Substitutions in a minibinder against a Streptomyces Fur family regulator

The target was a Fur family transcriptional regulator from Streptomyces.

Target sequence: MNERTTPVLLRDVMDRFGDLGGRVRDRLHAQRLRATPARIAVMAALTDAPGVDRRDLAPAPAAATRAVPGHLTVLGLQRAVAGLGVPLDGATVYRTVTTLQELGLVHHVAIRDRAARYGLSDPAHHHAVCAECGTLRSVPAQQLAHLLDAAAGLADLAPQECGALTLHGRCAACRTGAARPPRSAGAPVRRDG

Starting binder sequence: MNYELITLFFLIPPGDDEDGEPVPVRVTLAVPKSQIRAERIEKFHRALAAQLREWIRRARRAR

Predicted starting complex, target first:
């Protein structure tokens, strides 16, 4: 008998998450997706993901910036949904985020390590990545909106989505360390040779 | 939709009188294909670099 997961009824998930569960269900239905327990649990876990310390990059607007959720790996999501009472195996989590990503509800960020991190696409935000340790923070779009709008206006461009700005730098901890120069940022895949 | 993803890279230096490390920035934009002109993209690149430099400078002063 395989005991890795216990079947979870949709009503139990909806009761567990309350208003958040309802909001997630409504967003899934707007995209013509069934509101399965896995989809609701993953969206709920991403809603609660730890956010970003806004002081690292720039003076932030008021408390609204604290509402931007952070990002989790598939393993982090698996742990988070299990802690919320909806245990899922990793394959189910991966398929779930892939489906949500295809419909624009979730996106991923590739970082120095090979584990992609997933987060909600709404509210709109940008990313800051430490080139040395791979720490990822969300930057609320409001913090950069004026800057991006001014540059787009000067260039006579109307970019459709401004949620893809990624700032690469060194976090405070890495700036105080005697770290060696970072290896090239980017692709997680390596080959011997 | 007829959009292309354009990736722009920046290395924002500190000012001549400032201490600090250059700040790398990567920006990906979804731009309508009808708006893709080398001159527009180059102008956006320069304008955004100027805005980022000022934004970073202000952030350093606020600390």

All structures and binding effects described here were inferred by computation, not observed in experiments.

In round 1, V27->Y was predicted to be highly advantageous, and it was carried forward. The starting binder had no reliable placement on the target. With tyrosine in its second strand, it settled into a defined position, Y27 lying against target L148, G163, A164 and L165. The ring probably covered a largely nonpolar patch that valine was too short to fill.

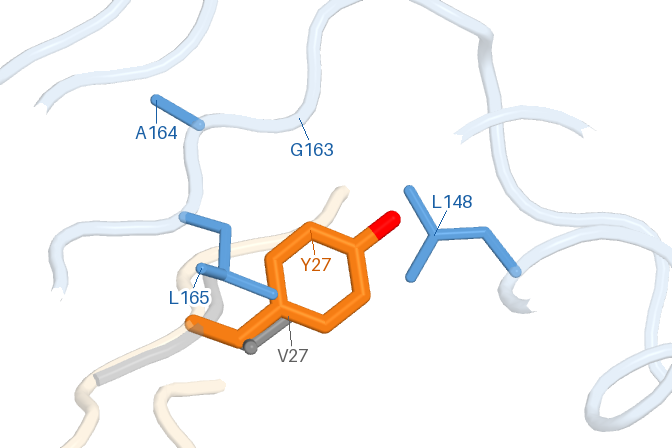
V27->Y beside target L148, G163, A164 and L165, with the old side chain gray, the new one orange and target residues blue. The close-ups each come from a single predicted structure, whose polar contacts are dashed; the discussion ignores those that don't recur across predictions.

Round 2 tested F44->I/Q51->E in the binder's helix, and the modelled interface deteriorated sharply. F44 had rested on target A151, A152, A155 and L157, and Q51 on target L147, but the variant could not be placed with confidence. Isoleucine may have covered the alanine-rich surface less well than a flat ring, although the two changes were not separated.

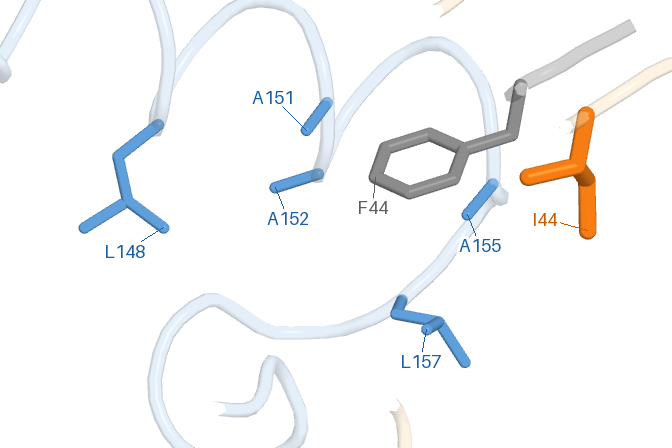
F44->I near target L148, A151, A152, A155 and L157.

The round 3 pair, V23->L/L52->F, was predicted to be very harmful. In the binder's second strand, position 23 lost its contact with target L167, while helix position 52 moved from target L165 to L167. The binder shifted, and its Y3 and L5 left target Q160, Q101 and E102. Either larger side chain could have disturbed the fit.

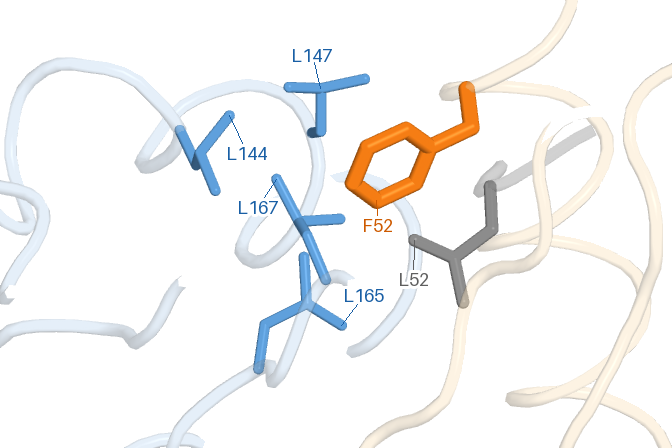
L52->F near target L144, L147, L165 and L167.

M1->E/A30->Q, in round 4, was predicted to impair binding severely. The binder's N-terminal methionine had only grazed target L103, whereas its A30 had packed against target Q160 and shared a backbone hydrogen bond with it. Q30 kept neither interaction, merely brushing target E161 as the binder moved. Loss of this strand pairing was a plausible cause, though E1 may have contributed.

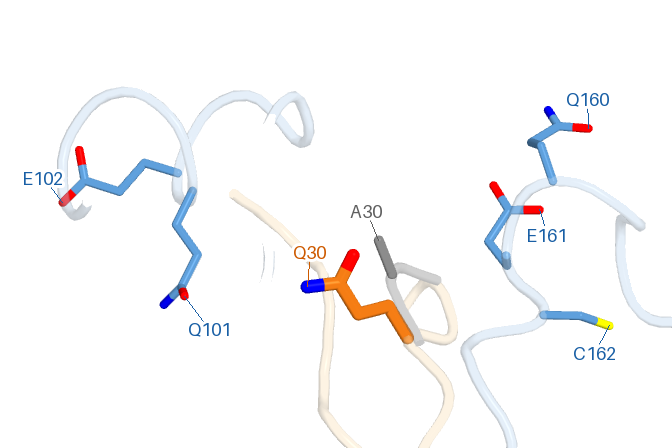
A30->Q near target Q101, E102, Q160, E161 and C162.

In round 5, L29->V was predicted to be tolerated but offered no clear gain, so it was not kept. The smaller strand residue still met target P159 and also touched G163. Binder Y27 gained contacts with target C162, perhaps offsetting those lost by binder T28 and I41.

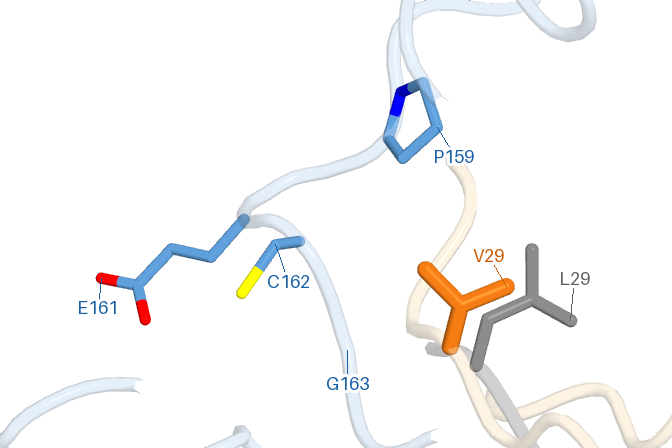
L29->V near target P159, E161, C162 and G163.

With M1->W/Y27->V in round 6, the modelled interface deteriorated drastically. The reversion removed the binder's ring from target L148 and G163 to L165, and the design again lacked a dependable position. Given round 1, losing the tyrosine was probably explanation enough.

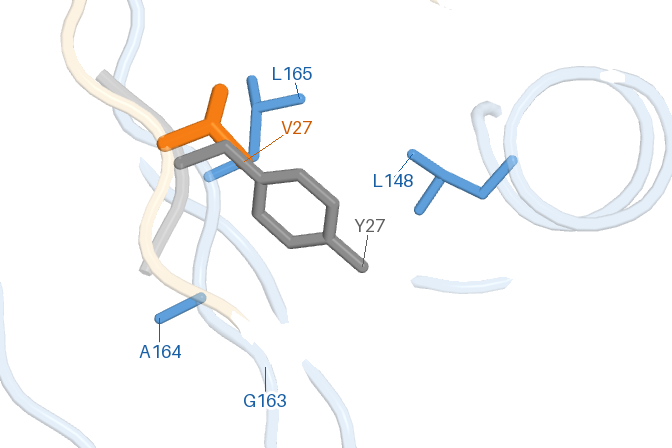
Y27->V, superimposed on the earlier complex, near target L148, G163, A164 and L165.

Round 7 shortened a binder loop residue with Q35->N, which was predicted to be very damaging. Q35 had packed on target L157 and hydrogen-bonded to the backbone of A158. Asparagine made no lasting contact, and the binder shifted. The same amide, on a side chain one carbon shorter, apparently could not reach.

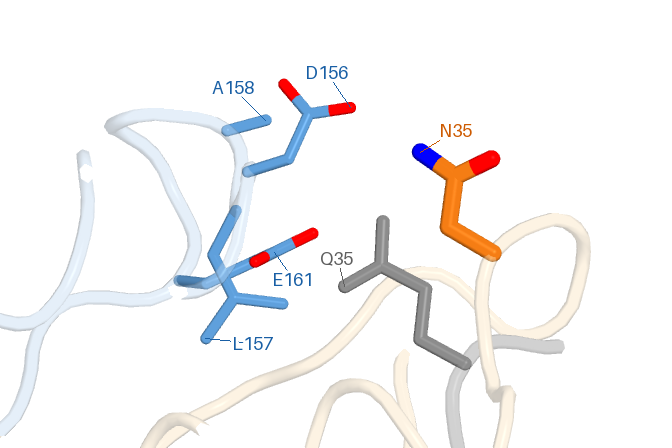
Q35->N near target D156, L157, A158 and E161.

A30->G/L52->Y was predicted to be strongly harmful in round 8. The binder's A30 and L52 had contacted target Q160 and L165, respectively, but no convincing complex formed without them. Glycine may have loosened the strand, or tyrosine may have crowded the helix against the target.

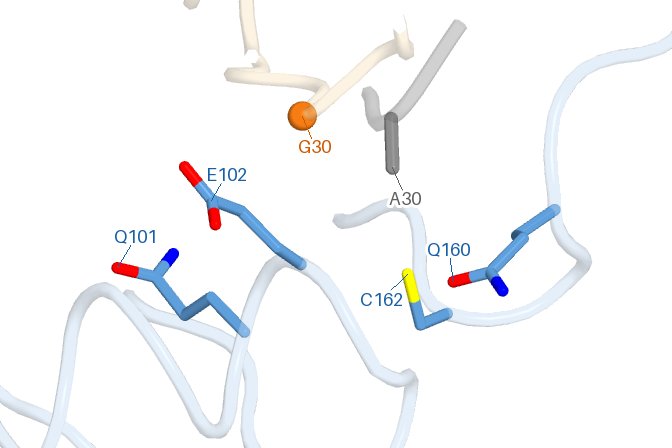
A30->G, superimposed on the earlier complex, near target Q101, E102, Q160 and C162.

Round 9 introduced L29->I/A47->V, which was predicted to be harmless but left the design about level and was not adopted. Binder I29 stayed on target P159, and V47, in the helix, stayed on target A151. Both sites seemed to accommodate modest changes in aliphatic shape.

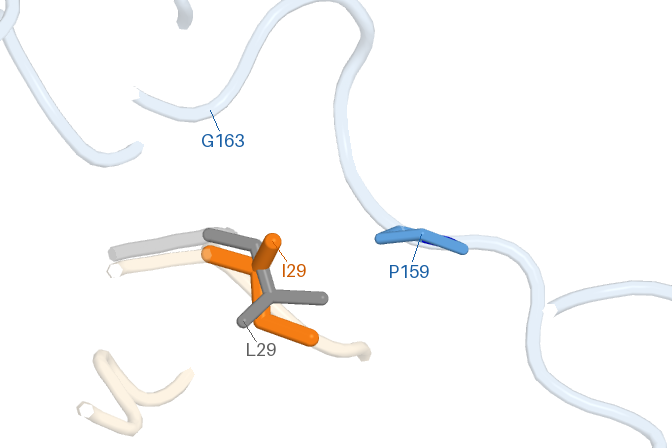
L29->I near target P159 and G163.

In round 10, Q51->F/L52->Y was predicted to impair binding greatly. The adjacent helix residues had lain on target L147 and L165, and with two rings in their place the binder's position became uncertain. All three variants with an aromatic residue at binder position 52 had fared poorly, suggesting limited room, though each carried a second substitution.

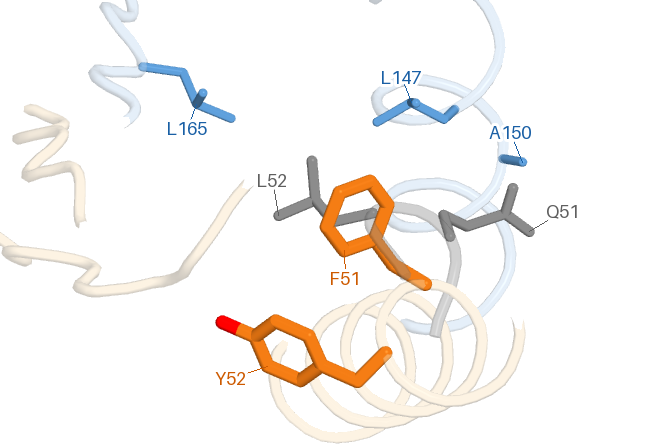
Q51->F/L52->Y, superimposed on the earlier complex, near target L147, A150 and L165.

R26->T/R63->Q, in round 11, was predicted to improve binding, and both substitutions joined Y27 in the best design so far. Binder T26 gave up arginine's packing on target A110, but preserved the backbone hydrogen bond with T166 and added a hydrogen bond to H168. At the binder's C-terminus, Q63 removed a positive charge that had sat close to target R175. The new bond, reduced repulsion or both could have accounted for the gain.

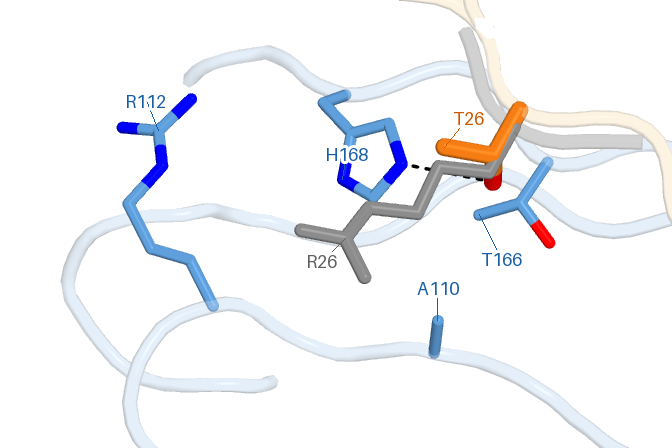
R26->T near target A110, R112, T166 and H168.

The modelled interface deteriorated markedly with V25->Q in round 12. Binder V25 had packed on target L165 and L167. Glutamine kept only the L167 contact and, although it hydrogen-bonded to the backbone of target H168, binder P24 lost its own backbone bond there as the binder shifted. A polar amide seemed poorly suited to this pair of leucines.

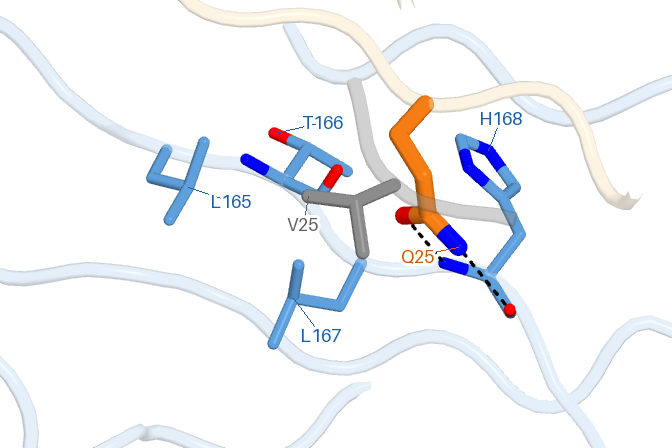
V25->Q near target L165, T166, L167 and H168.

Round 13 combined V23->H/Q51->W and was predicted to be highly damaging. Binder position 23 remained marginal to the interface, while W51 added target A150 to the existing L147 contact. Further along the binder's helix, however, W55 lost target V139 and I56 lost target L167. The bulky ring may have unsettled this packing, but its effect was not isolated.

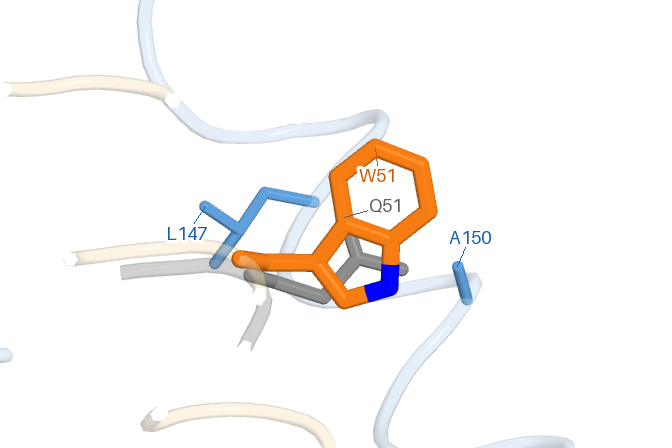
Q51->W near target L147 and A150.

In round 14, Y27->K was predicted to be very harmful. Lysine still reached target L148 and L165, formed a salt bridge with E161 and hydrogen-bonded to the backbone of G163. Yet it no longer packed on G163 or A164, and the displaced binder lost contacts through L5 and T28. The new polar interactions apparently could not replace the ring's broad coverage.

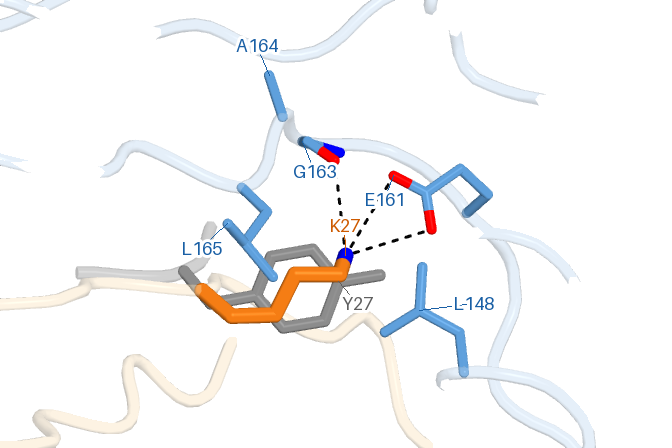
Y27->K near target L148, E161, G163, A164 and L165.

Y27->W/A30->T, tested in round 15, was predicted to impair binding substantially. Binder W27 retained target L148, G163 and L165 but missed A164, while T30 lost the backbone bond to target Q160. The binder moved, drawing its L29 off target P159. An oversized ring or the branched threonine could each have disrupted the strand's alignment.

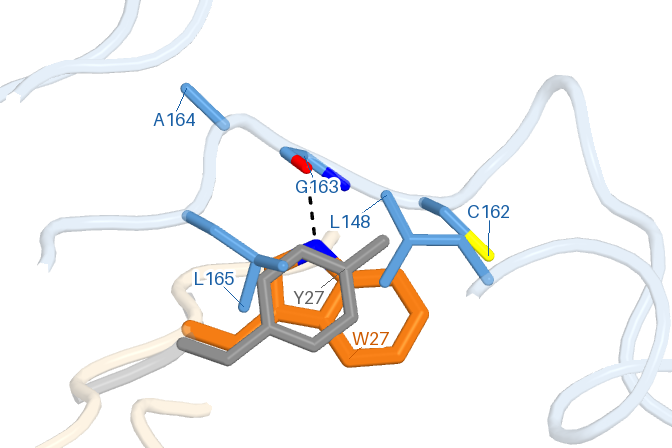
Y27->W near target L148, C162, G163, A164 and L165.

In round 16, A30->L/Q51->E was predicted to be helpful, and the pair was carried forward. Binder L30 kept the backbone bond and packing with target Q160 and extended to E102 and C162, although binder L5 lost its E102 contact. E51 lay on target L147 just as glutamine had. The contacts pointed to leucine as the likelier source of the gain, without proving it, and the presence of E51 here made F44->I the main suspect in round 2.

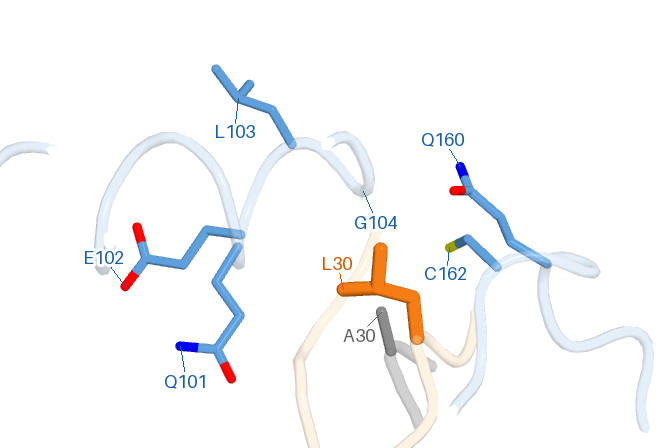
A30->L near target Q101, E102, L103, G104, Q160 and C162.

Round 17 placed I56->Y in the binder's helix, and the modelled interface deteriorated greatly. Tyrosine retained the contact with target L167 and added a hydrogen bond to the backbone of H168. However, binder V25 lost target L165, T26 lost its bond to target H168, and R40 no longer packed on target D156. The larger residue probably strained the surrounding fit.

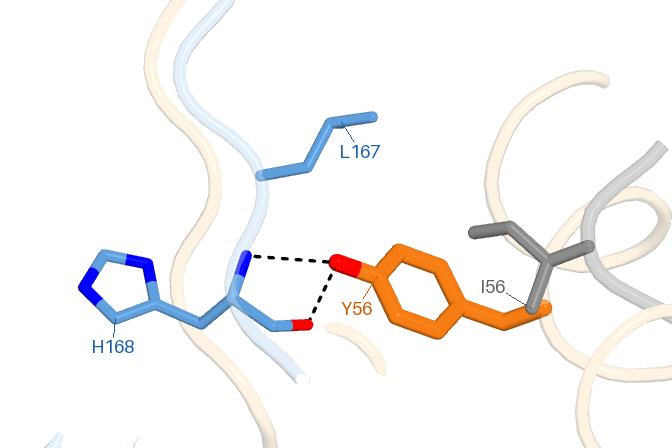
I56->Y near target L167 and H168.

The best design overall came from round 16 and carried R26->T/V27->Y/A30->L/Q51->E/R63->Q. It was predicted to bind far better than the starting design, with a confidently modelled interface.

Final binder sequence: MNYELITLFFLIPPGDDEDGEPVPVTYTLLVPKSQIRAERIEKFHRALAAELREWIRRARRAQ

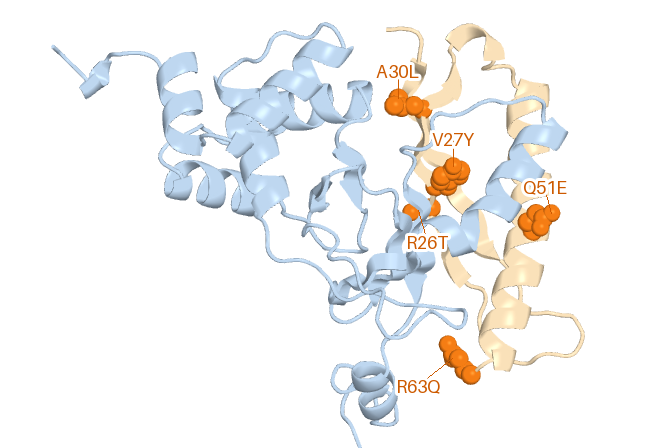
The final complex, with the target pale blue, the binder pale orange and side chains that differ from the start as orange spheres.

Overall, the predictions favored a binder strand paired through its backbone with target Q160, A164, T166 and H168. Along this strand, they favored tyrosine at position 27 over target L148 and G163 to L165, a compact hydrophobic residue at 25 against target L165 and L167, and an aliphatic residue at 29, where leucine, valine and isoleucine were comparable. Threonine at 26, leucine at 30 and an uncharged residue at 63 were also favored, though each arrived with another substitution. In the following loop, binder position 35 needed glutamine's reach to the backbone of target A158.

The binder's helix supplied the rest of the main modelled interface. Its F44, A47 and L48 covered the target surface around A151, its L52, W55 and I56 met target L144, L147, L165 and L167, and its R40 formed a salt bridge with target D156. The predictions argued against valine or lysine at binder position 27, glutamine at 25, asparagine at 35 and tyrosine at 56. Less certainly, they disfavored rings at 51 and 52, tryptophan at 27, isoleucine at 44, and glycine, glutamine or threonine at 30. Added hydrogen bonds or salt bridges did not compensate when the existing nonpolar packing or strand pairing was disturbed.